# Side-chain replacements in an antibody Fv designed against flavodoxin

The target is flavodoxin from Bacillota: MSKSLIVYFSHNKENYFSGNIVNLEKGNVQVIAETLSTMIDADIYQIKEVDAYPFDYHECTKRASDELKNNARPQILDPLESIDEYDTIYLGYPNWWSTMPTIVMTFLESYDFTNKHIYPICSHEGSGMGRSESDLKKLCPNSILHKGLSIHGSHVDGCRQQLERGLGEK

The starting Fv, numbered sequentially along each chain, is: VH: QVQLVQSGAEVKKPGASVKVSCKASGYTFDDYIINWVRQAPGQGLEWMGDIITILDITQYDKKFQGRVTMTRDTSISTAYMELSRLRSDDTAVYYCARNKATDPFVHILDVWGQGTTVTVSS VL: DIQMTQSPSFLSASVGDRVTITCRASQGIGLELAWYQQKPEKAPKRLIYAASTLQSGVPSRFSGSGSGTEFTLTISSLQPEDFATYYCQQSYNGPLTFGQGTKLEIK

Predicted structure:
Amino acid sequence: MSKSLIVYFSHNKENYFSGNIVNLEKGNVQVIAETLSTMIDADIYQIKEVDAYPFDYHECTKRASDELKNNARPQILDPLESIDEYDTIYLGYPNWWSTMPTIVMTFLESYDFTNKHIYPICSHEGSGMGRSESDLKKLCPNSILHKGLSIHGSHVDGCRQQLERGLGEK
Amino acid sequence: QVQLVQSGAEVKKPGASVKVSCKASGYTFDDYIINWVRQAPGQGLEWMGDIITILDITQYDKKFQGRVTMTRDTSISTAYMELSRLRSDDTAVYYCARNKATDPFVHILDVWGQGTTVTVSS
Amino acid sequence: DIQMTQSPSFLSASVGDRVTITCRASQGIGLELAWYQQKPEKAPKRLIYAASTLQSGVPSRFSGSGSGTEFTLTISSLQPEDFATYYCQQSYNGPLTFGQGTKLEIK
Repeated sequence: MSKSLIVYFSHNKENYFSGNIVNLEKGNVQVIAETLSTMIDADIYQIKEVDAYPFDYHECTKRASDELKNNARPQILDPLESIDEYDTIYLGYPNWWSTMPTIVMTFLESYDFTNKHIYPICSHEGSGMGRSESDLKKLCPNSILHKGLSIHGSHVDGCRQQLERGLGEK
Repeated sequence: QVQLVQSGAEVKKPGASVKVSCKASGYTFDDYIINWVRQAPGQGLEWMGDIITILDITQYDKKFQGRVTMTRDTSISTAYMELSRLRSDDTAVYYCARNKATDPFVHILDVWGQGTTVTVSS
Repeated sequence: DIQMTQSPSFLSASVGDRVTITCRASQGIGLELAWYQQKPEKAPKRLIYAASTLQSGVPSRFSGSGSGTEFTLTISSLQPEDFATYYCQQSYNGPLTFGQGTKLEIK
């Protein structure tokens, strides 16, 4: 019996969106994950940080680069006890500095992904997947890593069609 | 003033390597990504790859994968591109160009070096 | 990879003419398009980014429009210094890709 989990990290405060810094009530990855949850039978889990990321866009990007430079593993608030029951993971994250946020790496290092299918779904404002697929392969070498799907933040309202096309390849 | 100054023209034989430098001035080097773009005679622009200078993270176009290495020395604000196993169709002008990773549409190249002509001939 | 196709590849026009260059993307790229001007033996110079935002210091006779898959660069009244090659470039996904160029020459 195959069981699926949608796991995502999303930042909803100041973000770049269509050439401007705006305050997003709902981050782009959250919109993608919620849309996906209406399309497939899956549980959904949001990765949330213990130490909140700054509201200010420039402060957030500075912290993100410091976390990558220092190989940080930020603590996850209310972590899942186990993922053993899931065969398939849909992993949603924004592109931060050409890869996933290090808090997503915390999640990936916390569980055994051996023989689990991983479908990366990345939101971005121009950098696509970056190096996130290569990093994911290094973090989860015994997983079955599928080709990732990049969704531009300016197009998240129409992401259903992109998700349908991407999921049709599975 | 903001500028990228590249090393001088190179003449190489097939099978050799070339290393082009790109020295930045007038801005904070670590805030920008350095891209490398080439242009063969009479041809269009071809993106080769980039380097996130503060993190030393690179990505390359699949066409150059295995032949290109992009590096930087942040202490002297300089990026480098090395292309190995040169062929005659690598004859081109090689440009470095920057984009700021944190601004909207920063993947758009705002400042370019003057270009470095590499000629590959026997 | 996202392919960028410019039209026309070559354009002959007179000073004072209005000129339009079209750039078409092989898939939707939102507003992630820039336009560059390149003169002989010079590096490209950015004119427009985010499809329609004029780079500081670029004359207002240049304008850009479009979204998704089709974009245009318009020069409302050509000046002698505008004869050059023009490139579009997408930044929606890596690898960054350019159109093949449009050479604008004096008629």

All structures and outcomes here are computed, reflecting a model's assessment of the interface rather than any measurement of binding.

## Heavy phenylalanine 105 to threonine and light glycine 94 to leucine

In the starting design, the first reference, heavy Phe105 rests against target Ser18 and Gly19, while light Gly94 has no lasting contact. The double replacement gives a predicted gain and becomes the reference.

The pose shifts, and heavy Thr105 hydrogen-bonds to target Tyr16, which heavy Asp103 releases. Light Leu94 meets target Ser127 and forms a main-chain hydrogen bond with Gly126. Either new attachment could account for the gain.

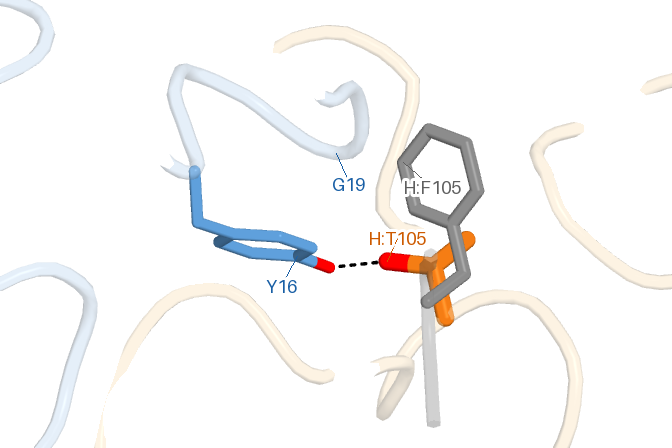
Heavy phenylalanine 105 (gray, overlaid on the new pose) to threonine (orange), with target Tyr16 and Gly19 in blue. Throughout, dashed lines are the polar contacts of just the one model drawn; the description keeps to bonds found in a majority of the models.

## Heavy threonine 102 to serine and proline 104 to asparagine

Heavy Thr102 touches target Tyr57, Thr61 and Trp97, with a backbone hydrogen bond to Tyr57, and heavy Pro104 lies against target Tyr16. This mutant comes out behind in the prediction.

In a shifted pose, Ser102 loses target Tyr57, and Asn104 only grazes Gly126 and Ser127. Removing both a methyl group and the proline ring may loosen CDR-H3.

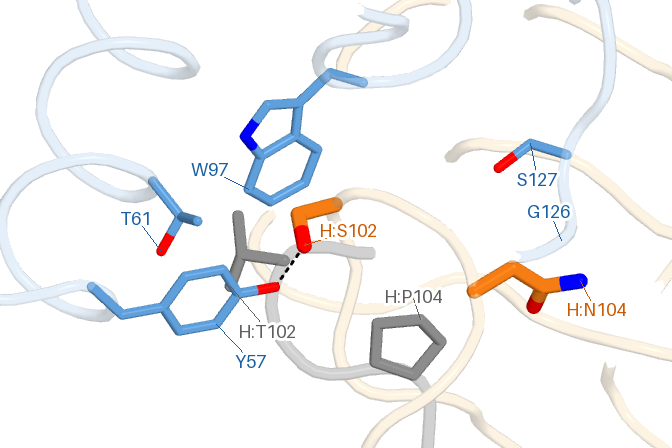
Heavy threonine 102 to serine and proline 104 to asparagine, overlaid in the new pose near target Tyr57, Trp97 and Ser127.

## Heavy isoleucine 54 to leucine and proline 104 to asparagine

Heavy Ile54, in CDR-H2, brushes target Ser65, Lys69 and Trp97, while heavy Pro104 contacts target Tyr16. The prediction is essentially unchanged, and the reference stays.

Leu54 settles against target Ser65 and Lys69, whereas Asn104 hardly reaches Tyr16. The replacements may each be neutral, or their effects may cancel.

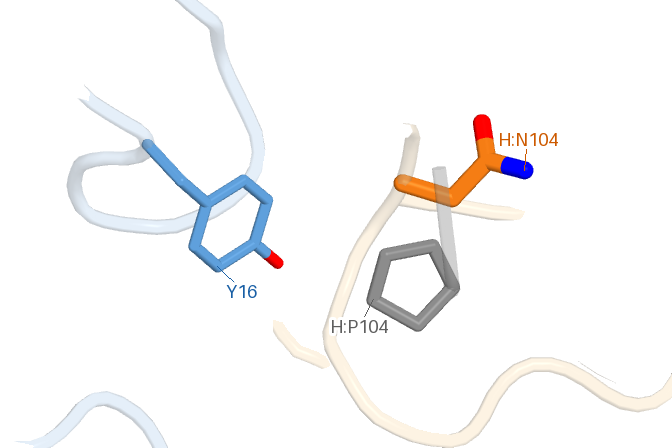
Heavy proline 104 to asparagine, beside target Tyr16.

## Heavy proline 104 to asparagine and light tyrosine 92 to arginine

Heavy Pro104 sits against target Tyr16, and light Tyr92, in CDR-L3, both packs against and hydrogen-bonds to target His152 and His155. Replacing the pair brings a large predicted loss.

The model cannot place this mutant reliably. Since Asn104 is tolerated in the preceding mutant, Arg92 is the likelier cause, its flexible, charged side chain perhaps a poor substitute for a ring beside the histidines.

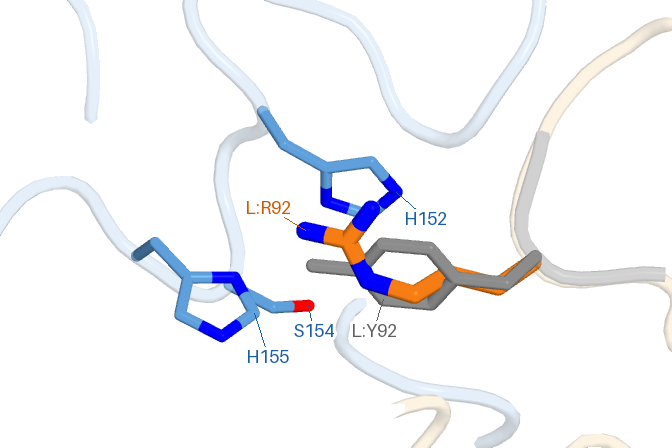
Light tyrosine 92 to arginine, laid onto the reference pose near target His152 and His155.

## Heavy isoleucine 57 to leucine and light glutamate 32 to arginine

Heavy Ile57 contacts target Arg131. Light Glu32, in CDR-L1, touches target Ser18 and Gly19 and lies near the like-charged Glu125. The mutant falls far behind in the prediction.

No dependable pose emerges, although reversing the charge might seem attractive near target Glu125. Arginine may be too long for this site, but the heavy-chain replacement could also contribute.

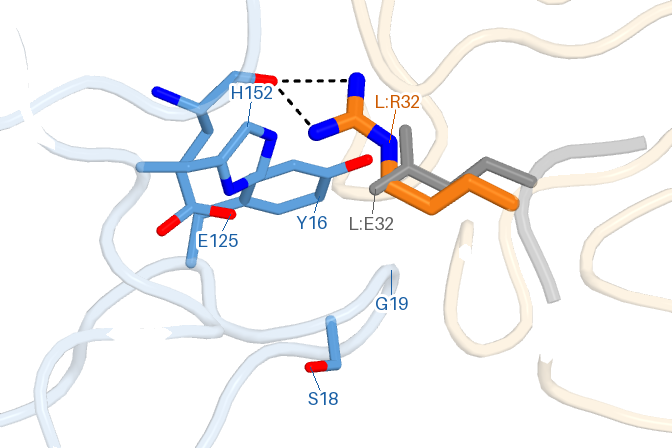
Light glutamate 32 to arginine, with target Ser18, Gly19 and Glu125.

## Heavy isoleucine 52 to alanine and light glycine 28 to leucine

Heavy Ile52 leans on target Trp97, and light Gly28 just reaches target His155. A large predicted loss follows their replacement.

The binding mode becomes uncertain. Alanine plausibly withdraws nonpolar cover from the tryptophan, while leucine may crowd CDR-L1, and the two effects cannot be separated.

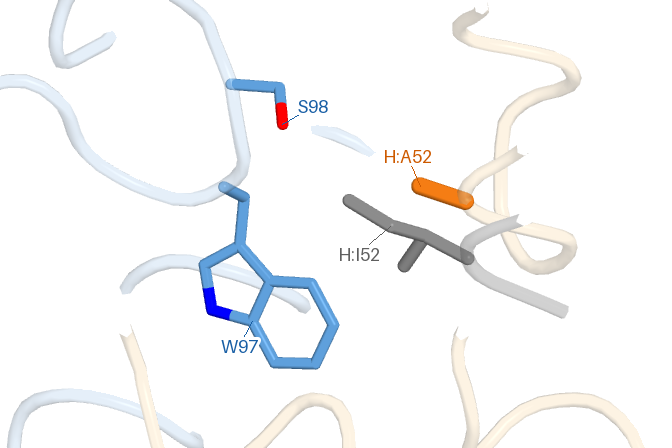
Heavy isoleucine 52 to alanine, beside target Trp97 and Ser98.

## Light tyrosine 92 to serine

Light Tyr92, the partner of target His152 and His155, is now replaced alone. The result is a large predicted loss.

The model finds no convincing arrangement of the complex. Serine keeps a hydroxyl but lacks tyrosine's reach and flat surface, suggesting, as the arginine mutant does, that these histidines favor an aromatic partner.

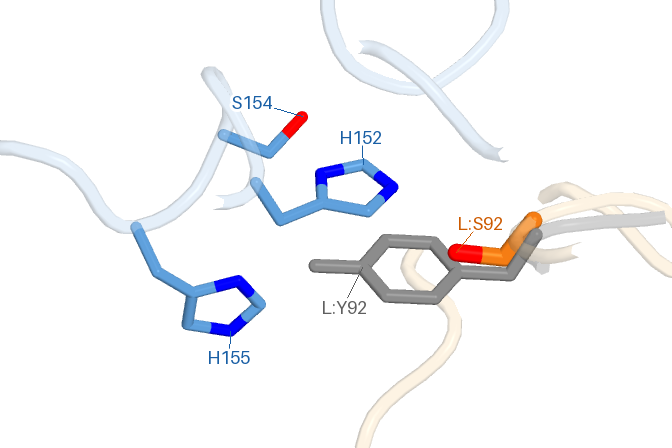
Light tyrosine 92 to serine, laid onto the reference pose near target His152, Ser154 and His155.

## Heavy aspartate 103 to methionine

Heavy Asp103, in CDR-H3, has no persistent partner in the reference. With methionine here, the mutant comes out far ahead in the prediction and is carried forward.

The pose shifts, and Met103 nestles among target Cys60, Thr61, Ala64, Trp96 and Trp97, with a backbone hydrogen bond to Tyr57. This largely nonpolar pocket between a helix and a loop probably rewards a hydrophobic side chain, whereas aspartate would pay heavily to shed its water there.

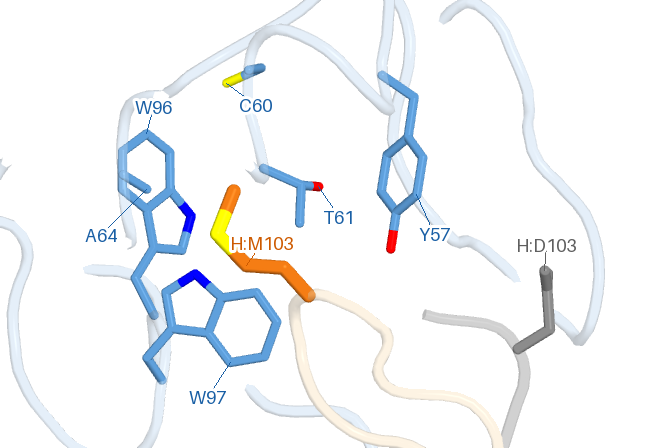
Heavy aspartate 103 to methionine, overlaid in the new pose among target Cys60, Ala64, Trp96 and Trp97.

## Heavy alanine 101 to valine and threonine 105 to aspartate

Heavy Ala101 abuts target Trp97, and heavy Thr105 skims target Glu125, Gly126 and Ser127. Together the replacements produce a large predicted loss.

Val101 still touches target Trp97, and Asp105 hydrogen-bonds to Ser127, so the contacts do not readily explain the result. Repulsion from target Glu125 or crowding by valine are possibilities.

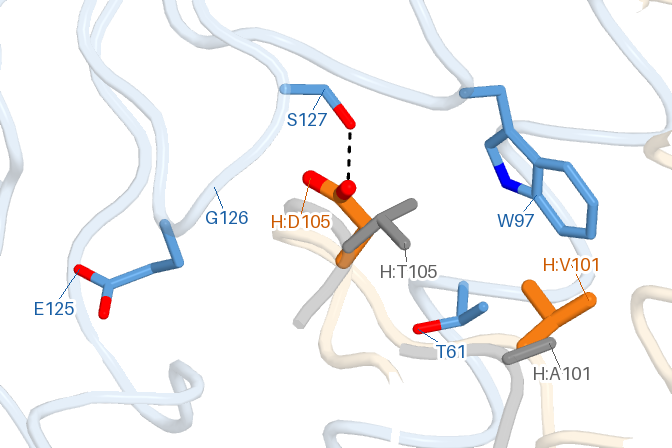
Heavy alanine 101 to valine and threonine 105 to aspartate, with target Trp97, Glu125 and Ser127.

## Heavy threonine 105 to leucine and light leucine 94 to aspartate

Heavy Thr105 lightly touches the target loop from Glu125 to Ser127, where light Leu94 bonds to Gly126 through its backbone and rests on Ser127. The prediction puts this mutant behind the reference.

Leu105 reaches target Trp97. Asp94 keeps the backbone bond but exchanges packing for a hydrogen bond to target Ser127, which may not repay the cost of partly burying a charge.

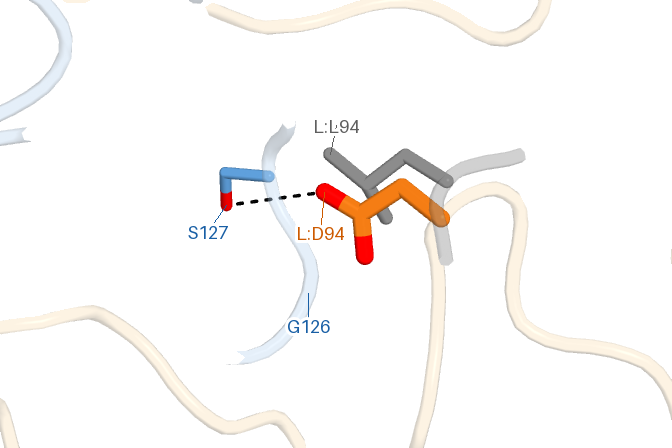
Light leucine 94 to aspartate, beside target Gly126 and Ser127.

## Heavy methionine 103 to leucine

Heavy Met103 occupies the pocket lined by target Cys60, Thr61, Ala64, Trp96 and Trp97. Leucine in its place gives a predicted loss.

Leu103 retains all these partners, so its contacts offer little explanation. A forked aliphatic side chain may fit less comfortably than pliable methionine.

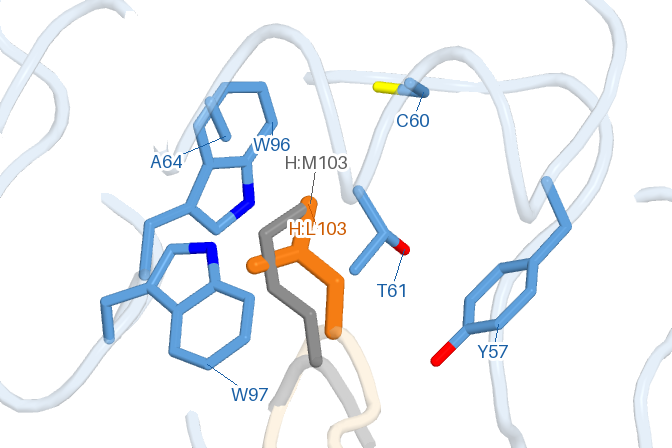
Heavy methionine 103 to leucine, among target Tyr57, Cys60, Trp96 and Trp97.

## Heavy isoleucine 52 and alanine 101 to arginine

Heavy Ile52 and Ala101 both lie against target Trp97. The double arginine mutant ends up far behind in the prediction.

Its position on the target is unresolved. Two long, charged side chains probably disrupt the close nonpolar fit around the indole ring.

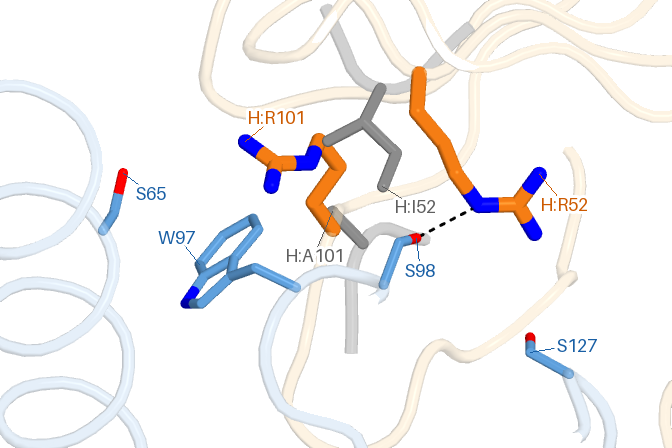
Heavy isoleucine 52 and alanine 101 to arginine, near target Ser65, Trp97 and Ser98.

## Heavy methionine 103 to isoleucine

Heavy Met103 spans the pocket from target Cys60 and Ala64 to Trp96 and Trp97. Its replacement by isoleucine registers as a predicted loss.

Ile103 adds packing against target Tyr57 but no longer reaches Ala64. Taken with the leucine mutant, this suggests that shape matters here as well as hydrophobicity.

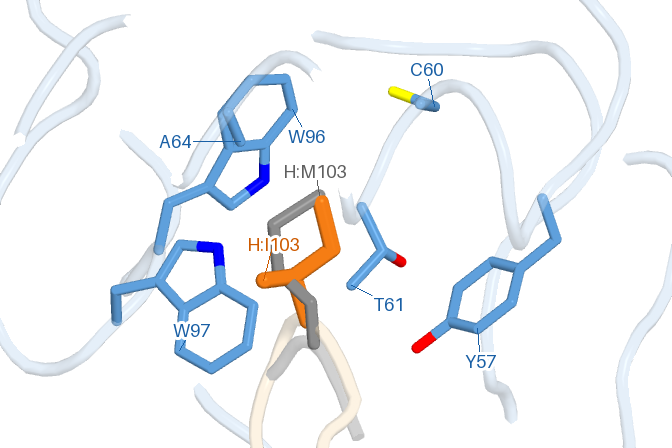
Heavy methionine 103 to isoleucine, with target Tyr57, Ala64, Trp96 and Trp97.

## Heavy proline 104 to serine and threonine 105 to leucine

Heavy Pro104 now contacts target His124 and Glu125, while heavy Thr105 only brushes target Glu125 to Ser127. This mutant comes out ahead in the prediction and takes over as the reference.

Ser104 hydrogen-bonds to target Tyr57, as does heavy Thr102, and Leu105 covers target Trp97 and Ser98. Heavy Gln59 also gains a bond to target Ser127. Polar and nonpolar additions may both help, and the result points to light Asp94 as the likelier liability in the earlier Leu105 mutant.

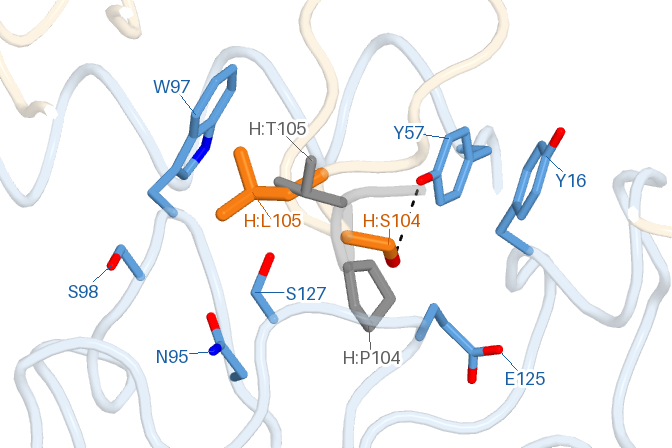
Heavy proline 104 to serine and threonine 105 to leucine, with target Tyr57, Trp97, Ser98 and Glu125.

## Heavy methionine 103 to tyrosine and light serine 91 to tyrosine

Heavy Met103 fills its pocket, now with backbone hydrogen bonds to target Thr61 and Trp97, and light Ser91 grazes target Glu125. The two tyrosines yield a predicted gain, and both are kept.

Tyr103 preserves those bonds and the pocket contacts except target Ala64, while light Tyr91 only skims target Tyr16 and Glu125. A flat ring may suit the pocket's aromatic walls, but neither replacement is tested alone.

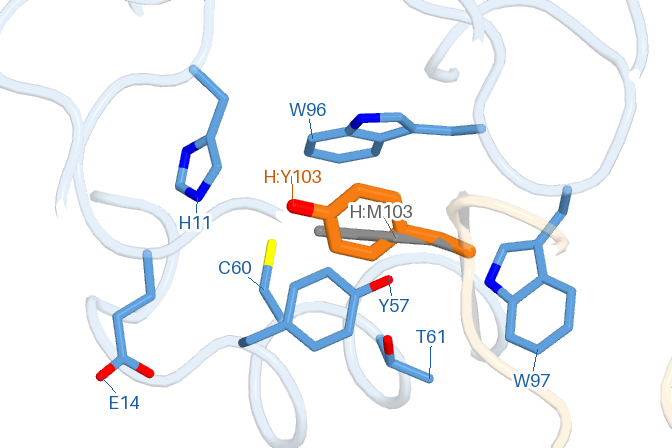
Heavy methionine 103 to tyrosine, among target Tyr57, Thr61, Trp96 and Trp97.

## Heavy leucine 55 to isoleucine and leucine 105 to phenylalanine

Heavy Leu55 bridges target Leu68, Lys69 and Trp97, and heavy Leu105 lies over target Trp97 and Ser98. The predicted loss on replacing them is large, so the reference stands.

Ile55 keeps target Trp97 but loses the helix residues Leu68 and Lys69. Phe105 retains leucine's partners and adds target Ser127. Lost helix packing is a plausible cause, though the bulkier ring may also fit poorly.

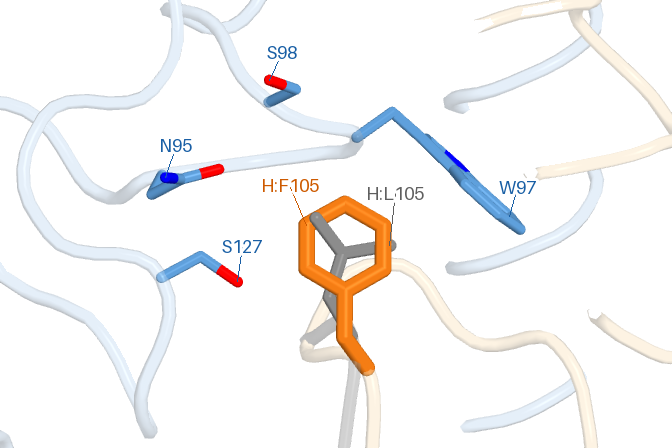
Heavy leucine 105 to phenylalanine, near target Trp97, Ser98 and Ser127.

## The design with heavy Tyr103, Ser104 and Leu105 and light Tyr91 and Leu94

The best design overall, confidently modelled and far ahead of the start in the prediction, is: VH: QVQLVQSGAEVKKPGASVKVSCKASGYTFDDYIINWVRQAPGQGLEWMGDIITILDITQYDKKFQGRVTMTRDTSISTAYMELSRLRSDDTAVYYCARNKATYSLVHILDVWGQGTTVTVSS VL: DIQMTQSPSFLSASVGDRVTITCRASQGIGLELAWYQQKPEKAPKRLIYAASTLQSGVPSRFSGSGSGTEFTLTISSLQPEDFATYYCQQYYNLPLTFGQGTKLEIK

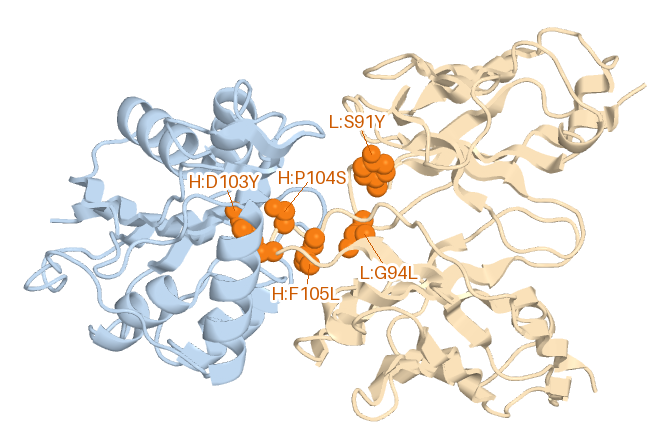
The whole final complex, with the target pale blue, the binder pale orange and side chains that differ from the start as orange spheres.

The predictions favor a binder that surrounds target Trp97 with nonpolar side chains, here heavy Ile52, Ile54, Leu55, Ala101 and Leu105, with Leu55 also reaching the neighboring helix. The clearest single gain comes from filling the pocket beside target Trp96 from heavy position 103. Methionine suits it better than aspartate, leucine or isoleucine, and tyrosine does better still when paired with light Tyr91.

Around this core, the favored design offers target Tyr57 small hydrogen-bonding partners at heavy positions 102 and 104, sets light Tyr92 against target His152 and His155, and holds target Gly126 and Ser127 with light Leu94. The predictions argue against shrinking light Tyr92 to serine. Less directly, because the evidence comes from paired replacements, they disfavor arginine at heavy 52 and 101 or light 32 and 92, aspartate at heavy 105 or light 94, and reshaping the close aliphatic contacts at heavy 52, 55 and 101.